Interviewer: The target is a DUF982 domain-containing protein from Mesorhizobium, with this sequence: MNATTFSSPVFVKDGNCIVREIVSIDGAIDFLEQWPESRRDLIHETALKACYDAHDGYRPVSVVRKAFISFAKRACILEDPTSVVPWIAPSKSGSGTVGV

The starting nanobody has this sequence: QVQLVESGGGLVQAGGSLRLSCAASGRTFSLKAMGWFRQAQGKEREFVATIDLSNGDRYYTNSVKGRFTISRDDATNTVYLQMNSLKPEDTAIYYCAASEYPPSEELFNNLDSWYWGQGTQVTVSS

In silico complex, binder last:
């Protein structure tokens, strides 16, 4: 396990039927490096550079997490943490939640 | 050679929870993915959740997102699947699986690339 863990995971769509929980700089690098070259833009480049800088100790992990979220938003793949996190909690009590 | 031992299956009412465990032994240093597939009666074995053993990223099929959580205890080479808000549709044999390849949609669809446990039955009654 790499010591450069995000303060909280970032959830992204990874293909048609898969949700990926990115938990670290290493996971973010792997995701950004697999991103199609034809879809790479300045926000992708900024996020990847931030990852490399943080991996080398030159940038805070929190900055990388924010840059990765900005990339995910622009790429329209960011999963809302609220929509993922509440799914873990509400139904185990046995009552439906209003507004979820 | 990799051996996988599952536990934690059983019968539970809809809305309930179960926690599955899978301990890996043998040549585990080459593994890059561990996780869970399931097979309902009359259906093909399908991907449920996987953890990337190198970077810790977790992968879930859409139908279980927000309800199931995969986790890992590195000290014991054990992965867990916490299953909450269970529905009758979750009824299946759950198989622990491990692979020497990193997680990807291609890997989840290539059943020959996984080592398999014996399976544990999960039954969710309405």
């Amino acid at each position: 396990m790499n010591a450069t863990t995000f303060s909280s995971p970032v959830f992204v769509k990874d293909g048609n039927c898969i949700v990926r929980e990115i938990v670290s700089i290493d996971g973010a690098i792997d995701f950004l490096e697999q991103w199609p070259e034809s879809r790479r833009d300045l926000i992708h480049e900024t996020a990847l550079k931030a990852c490399y800088d943080a991996h080398d100790g030159y940038r805070p992990v929190s900055v990388v997490r924010k840059a990765f979220i900005s990339f995910a938003k622009r790429a329209c793949i960011l999963e809302d943490p609220t929509s993922v996190v509440p799914w873990i909690a509400p139904s185990k009590s046995g009552s439906g939640t209003v507004g979820v | 050679q990799v051996q996988l031992v599952e536990s934690g299956g059983g019968l539970v009412q809809a809305g309930g929870s179960l926690r599955l465990s899978c301990a890996a032994s043998g040549r585990t240093f080459s593994l890059k993915a561990m996780g869970w597939f399931r097979q309902a009666q009359g259906k093909e074995r399908e991907f449920v959740a996987t953890i990337d053993l190198s970077n810790g990223d977790r992968y879930y099929t859409n139908s279980v997102k927000g309800r199931f959580t995969i986790s890992r205890d590195d000290a014991t080479n054990t992965v867990y699947l916490q299953m909450n808000s269970l529905k009758p549709e979750d009824t299946a044999i759950y198989y622990c699986a491990a692979s020497e390849y990193p997680p990807s949609e291609e890997l989840f669809n290539n059943l020959d690339s996984w080592y398999w446990g014996q399976g544990t039955q999960v039954t969710v009654s309405s």

Designer: All the structures and binding effects here are computed estimates, with no experiment behind them.

Interviewer: Numbering each chain sequentially, take the binder's Asp57 to Trp, in CDR2. The aspartate forms a salt bridge with target Arg20, rests against Ile22 and hydrogen bonds to the backbone of Val23. Is predicted binding up, down or flat?

Designer: Down. The variant has no reliable modelled pose, so its contacts are unknown. Tryptophan is bulky and uncharged, and probably cannot replace a carboxylate that serves both an arginine and the target's backbone.

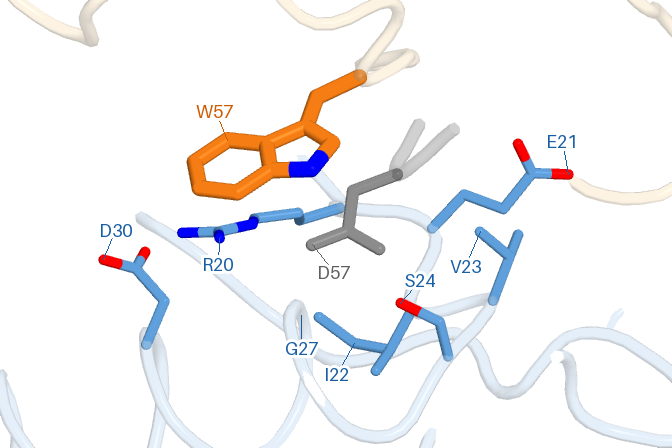
Binder Asp57 to Trp near target Arg20, Ile22 and Val23, with the old side chain gray, the new one orange and target residues blue. Each close-up shows one of several predicted models, with close polar atoms joined by dashes; the text follows the consensus of the predictions, so the two can differ.

Interviewer: Suppose Glu100 to Asp were introduced into the binder's CDR3, where the glutamate makes no lasting contact with the target. What would happen?

Designer: Probably little change in predicted binding. Aspartate makes no lasting contact either, and shortening a side chain away from the interface while keeping its charge seems to matter little. The parent sequence stays as it is.

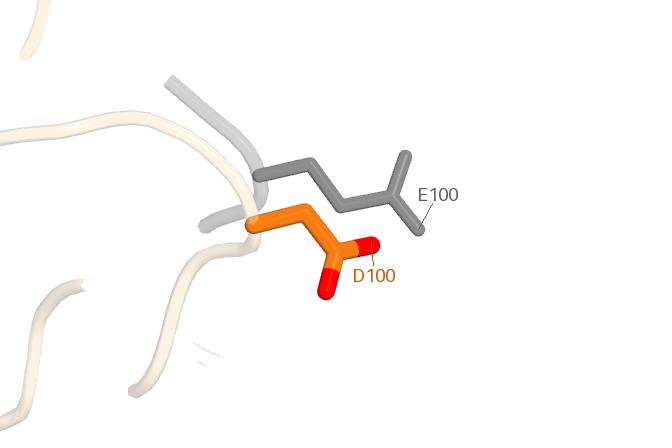
Binder Glu100 to Asp, with no target residue near enough to draw.

Interviewer: The binder's Tyr59, in CDR2, lies against target Ile18 and Arg20 and hydrogen bonds to that arginine. Is predicted binding diminished in the Tyr59 to Lys variant?

Designer: Yes, greatly, and no dependable pose emerges. Lysine gives up the broad ring that covers Ile18 and would bring a positive charge close to Arg20. Either could account for the loss.

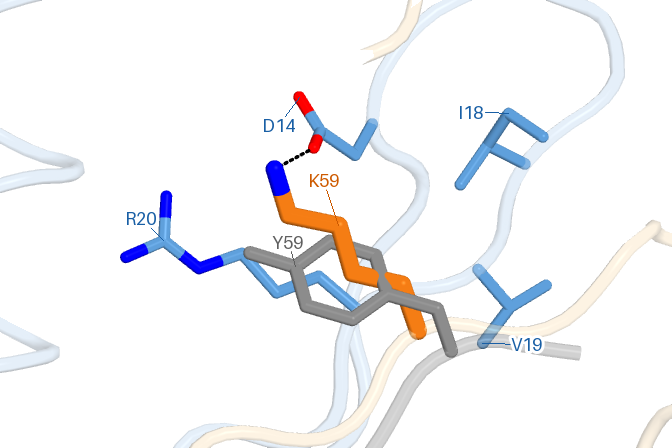
Binder Tyr59 to Lys beside target Ile18 and Arg20.

Interviewer: Asn55, also in the binder's CDR2, sits against Asp26 and Gly27 of a target helix and hydrogen bonds to Asp30. Would you keep the Asn55 to Lys variant or drop it?

Designer: Drop it; predicted binding suffers, and the pose is uncertain. Lysine looks like a natural partner for those aspartates, but target Arg20 is nearby too. A long, charged side chain may simply sit poorly against this part of the helix.

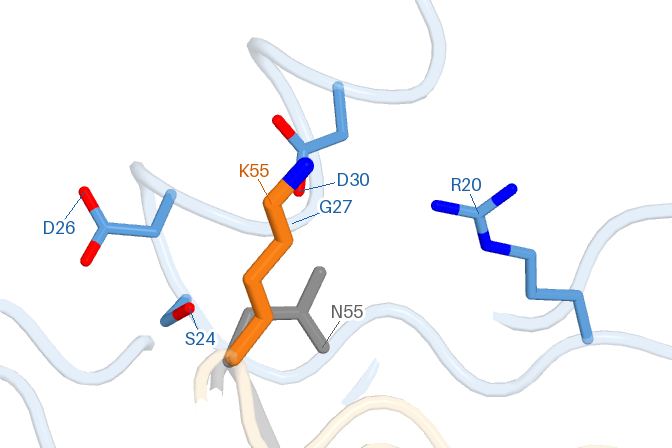
Binder Asn55 to Lys, laid onto the parent's pose, near target Arg20, Asp26, Gly27 and Asp30.

Interviewer: The binder's Ser113, in CDR3, has no stable contact with the target. After Ser113 to Lys, is binding expected to be up, down or flat?

Designer: Flat. The lysine finds no steady partner either. Elsewhere, binder Asn62 picks up a hydrogen bond to the backbone of target Asn16, but that brings no clear benefit, so the mutation is not carried forward.

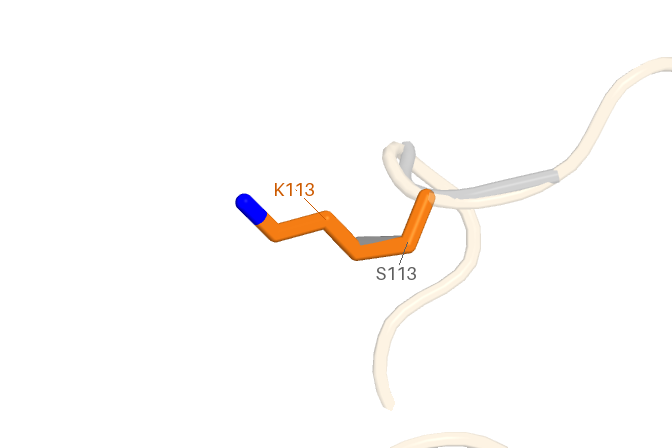
Binder Ser113 to Lys, with the old binder laid onto the new pose and no target residue near enough to draw.

Interviewer: Suppose the binder's Asp57, the partner of target Arg20, Ile22 and Val23, were changed to Ser. What would the prediction be?

Designer: Binding would probably weaken a great deal, and the model cannot place this variant with confidence. Serine can hydrogen bond, but it is shorter and neutral. Bulk alone, then, is unlikely to explain the tryptophan result, since both lose the carboxylate.

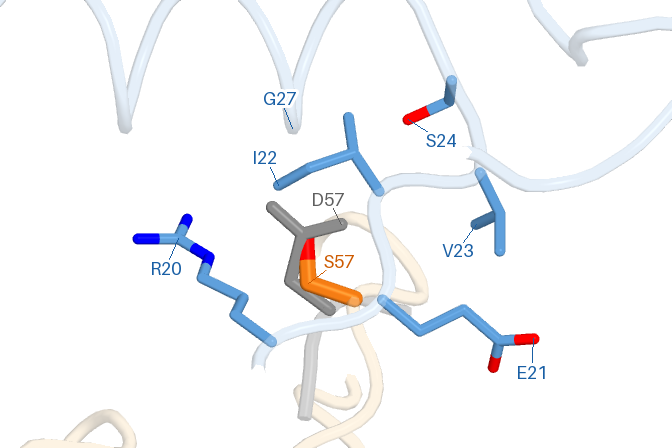
Binder Asp57 to Ser near target Arg20, Ile22 and Val23.

Interviewer: Asp57 to Arg reverses the charge that pairs with target Arg20. Is modelled binding diminished in that variant?

Designer: Yes, diminished, again without a trustworthy pose. An arginine would face another arginine where there had been a salt bridge. The drop is smaller than with serine, though, and the contacts don't explain that order.

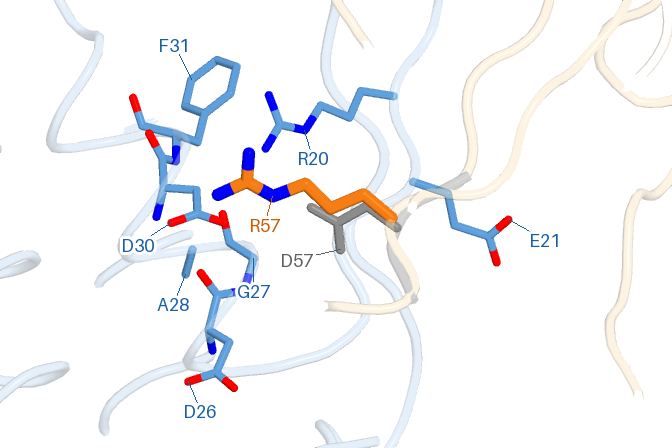
Binder Asp57 to Arg, laid onto the parent's pose, near target Arg20, Glu21, Asp26 and Asp30.

Interviewer: Phe108, in the binder's CDR3, presses against target Ile18. Would you keep or drop Phe108 to Leu?

Designer: Drop it; binding is predicted to suffer, and there is no settled pose to inspect. Leucine is still hydrophobic, so that property alone appears insufficient. The larger, flat phenyl ring probably covers Ile18 better.

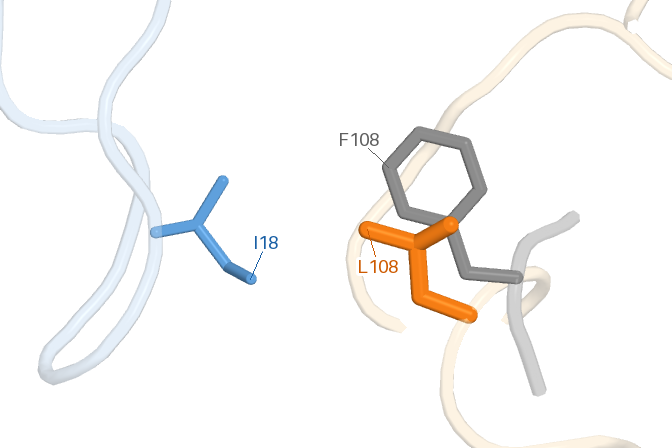
Binder Phe108 to Leu beside target Ile18.

Interviewer: Ser99, in the binder's CDR3, makes no steady contact with the target. Up, down or flat for predicted binding after Ser99 to Thr?

Designer: Up, and this variant becomes the parent sequence. Threonine makes no steady contact itself, but binder Glu105 now lies against target Gly15 and hydrogen bonds to the backbones of Asn16 and Cys17. The effect looks indirect: the branched side chain may favor a CDR3 shape that brings Glu105 to that target loop.

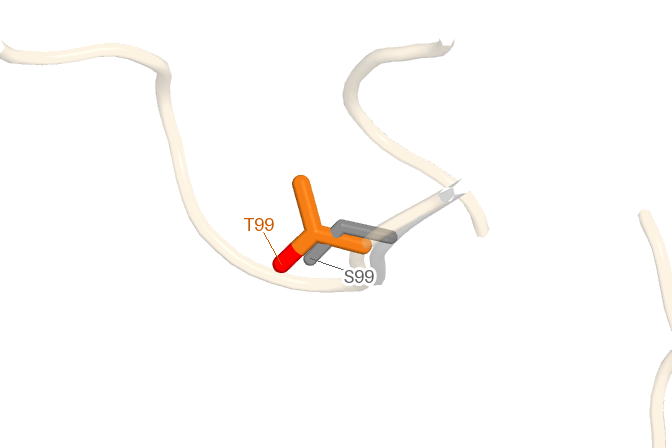
Binder Ser99 to Thr, with no target residue near enough to draw.

Interviewer: With Thr99 in place, suppose Asn55 to Leu were introduced into the binder. The asparagine touches target Asp26 and Gly27 and hydrogen bonds to Asp30. What would happen?

Designer: Predicted binding would improve, so Leu55 joins Thr99 in the parent sequence. The hydrogen bond goes, but leucine nestles against Asp26, Gly27 and Asp30. Glycine has no side chain, which leaves room on the helix for a compact nonpolar group. A close fit seems to count for more here than pairing with the acids, which would also agree with the lysine result.

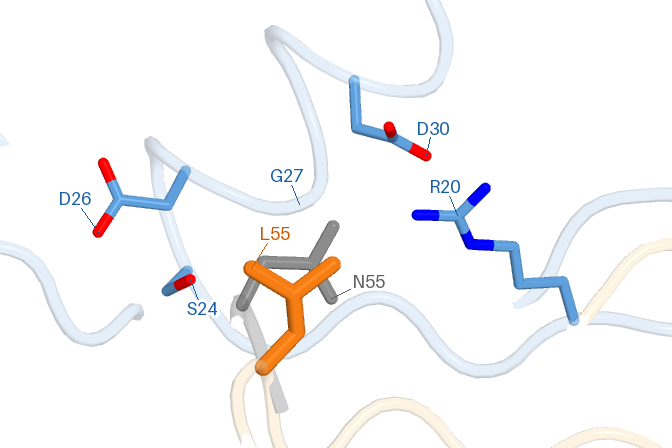
Binder Asn55 to Leu near target Asp26, Gly27 and Asp30.

Interviewer: Phe108 to His puts a different ring where the binder's phenylalanine meets target Ile18. Is predicted binding diminished?

Designer: Yes, sharply. Histidine still touches Ile18, but binder Glu105 loses both its own contact with Ile18 and its hydrogen bond to the backbone of target Cys17. A smaller, more polar ring may support this stretch of CDR3 less well. Taken with leucine, that suggests the position needs both size and nonpolar character.

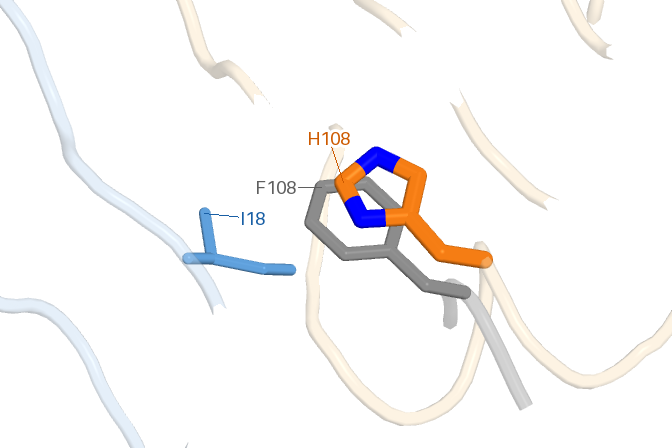
Binder Phe108 to His beside target Ile18.

Interviewer: Gly56, in the binder's CDR2, only grazes target Val23. Would you keep the Gly56 to Arg variant or drop it?

Designer: Keep it; predicted binding improves, and the parent sequence now carries Arg56 along with Leu55 and Thr99. The arginine just brushes target Met1, Thr5 and Val23, too lightly to explain the gain. Replacing a flexible glycine might steady the loop, but that is conjecture.

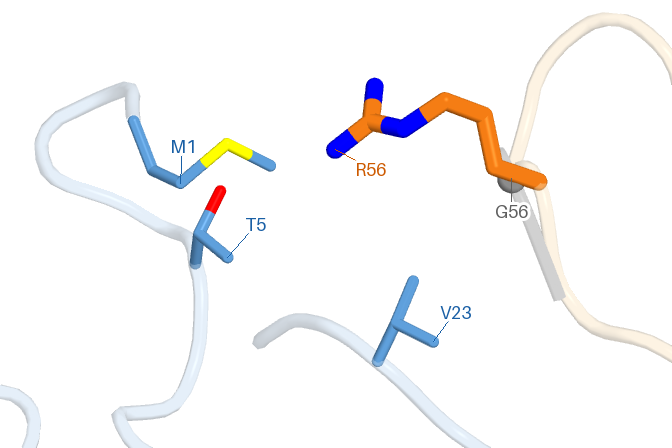
Binder Gly56 to Arg near target Met1, Thr5 and Val23.

Interviewer: In this parent sequence, Asp57 lies along target Arg20, Glu21 and Ile22, keeping its salt bridge to Arg20 and its hydrogen bond to the Val23 backbone. After Asp57 to Pro, is modelled binding up, down or flat?

Designer: Far down, with no reliable pose. Proline's side chain can make neither polar interaction, and its ring may also distort the binder's backbone where it runs beside the target strand.

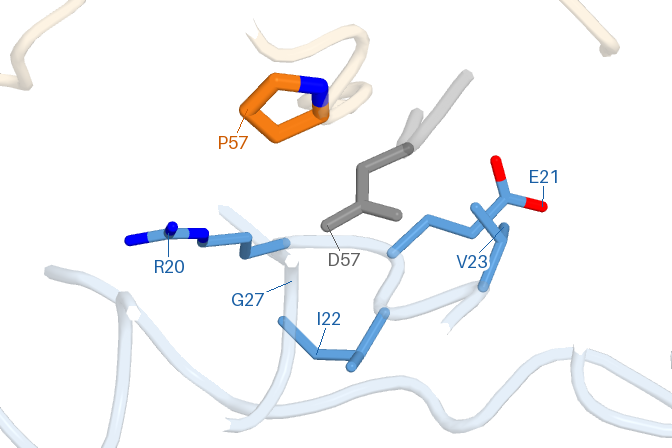
Binder Asp57 to Pro near target Arg20, Glu21, Ile22 and Val23.

Interviewer: Suppose it were Asp57 to Asn, offering an amide to target Arg20 and the Val23 backbone in place of the carboxylate. What would you expect?

Designer: Binding would probably weaken severely; the model again finds no convincing placement. Asparagine has nearly the same shape as aspartate and can still hydrogen bond, so this is the clearest sign that the negative charge matters. Every replacement tried here lacks it.

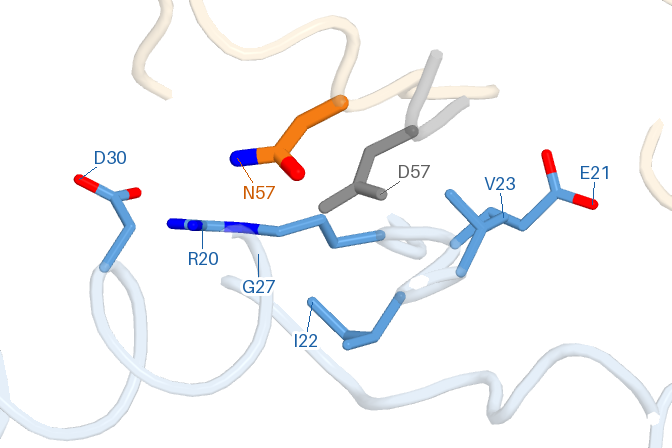
Binder Asp57 to Asn near target Arg20, Ile22 and Val23.

Interviewer: The binder's Leu55 rests on target Asp26, Gly27 and Asp30. Is predicted binding diminished in the Leu55 to Thr variant?

Designer: Yes, diminished. Threonine keeps contact with Asp26 and Gly27 but no longer reaches Asp30. The shorter side chain probably covers too little of the helix.

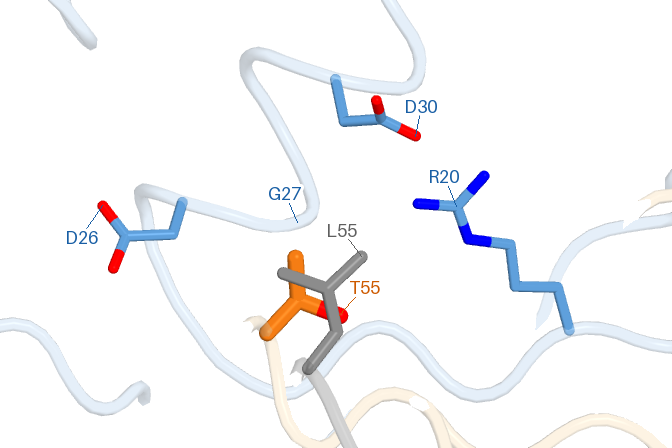
Binder Leu55 to Thr near target Asp26, Gly27 and Asp30.

Interviewer: And Leu55 to Ala, where the leucine meets those same helix residues: keep it or drop it?

Designer: Drop it; predicted binding suffers badly. Alanine loses the helix contacts and merely skims target Val23 and Ser24. From leucine through threonine to alanine, the outcome worsens as the side chain shrinks, which suggests that filling this space matters.

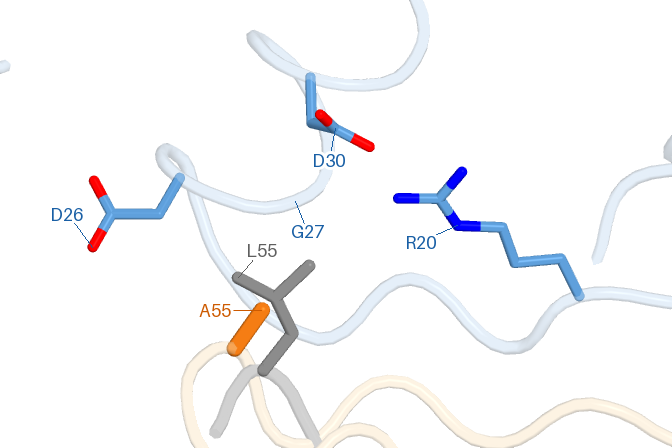
Binder Leu55 to Ala near target Asp26, Gly27 and Asp30.

Interviewer: Which design comes out best overall?

Designer: The one combining Ser99 to Thr, Asn55 to Leu and Gly56 to Arg. It is predicted to bind far better than the starting nanobody, and its modelled interface is well defined. Its sequence is: QVQLVESGGGLVQAGGSLRLSCAASGRTFSLKAMGWFRQAQGKEREFVATIDLSLRDRYYTNSVKGRFTISRDDATNTVYLQMNSLKPEDTAIYYCAATEYPPSEELFNNLDSWYWGQGTQVTVSS

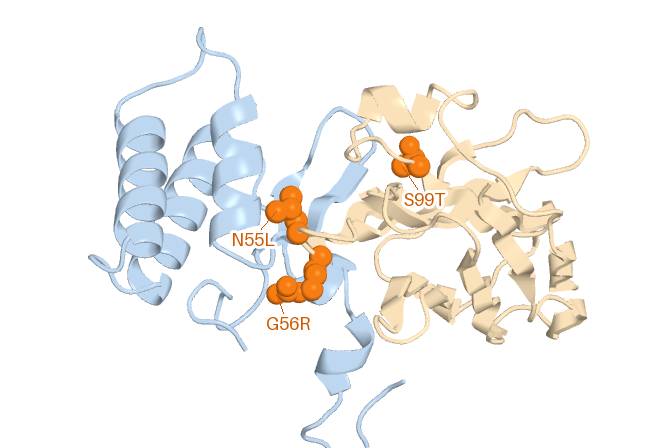
The whole final complex, with the target pale blue, the binder pale orange and the side chains that differ from the start as orange spheres.

Interviewer: So what does this target want from a binder?

Designer: The predictions favor a binder that runs alongside the target's Ile18 to Ile22 strand. Binder Arg58, Tyr60 and Asn62 pair backbone to backbone with target Glu21, Val19 and Cys17. Binder Phe47 adds cover for Ile18, Lys65 forms a salt bridge with target Glu79, and Gly66 bonds to the backbone of target Val84. None of those binder positions is mutated here, so their side-chain preferences remain open.

Among the positions that are varied, the predictions favor aspartate at 57 for target Arg20 and the Val23 backbone, tyrosine at 59 across Ile18 and Arg20, and phenylalanine at 108 over Ile18. Position 55 does best with leucine, nonpolar and large enough to span the helix around Gly27. Thr99 seems to help by positioning Glu105 at the target's Gly15 to Cys17 loop, while Arg56 is favored for unclear reasons.

The changes to avoid, on these predictions, are removing the negative charge at 57, putting lysine at 55 or 59, shrinking Leu55, and trading Phe108 for something smaller or more polar.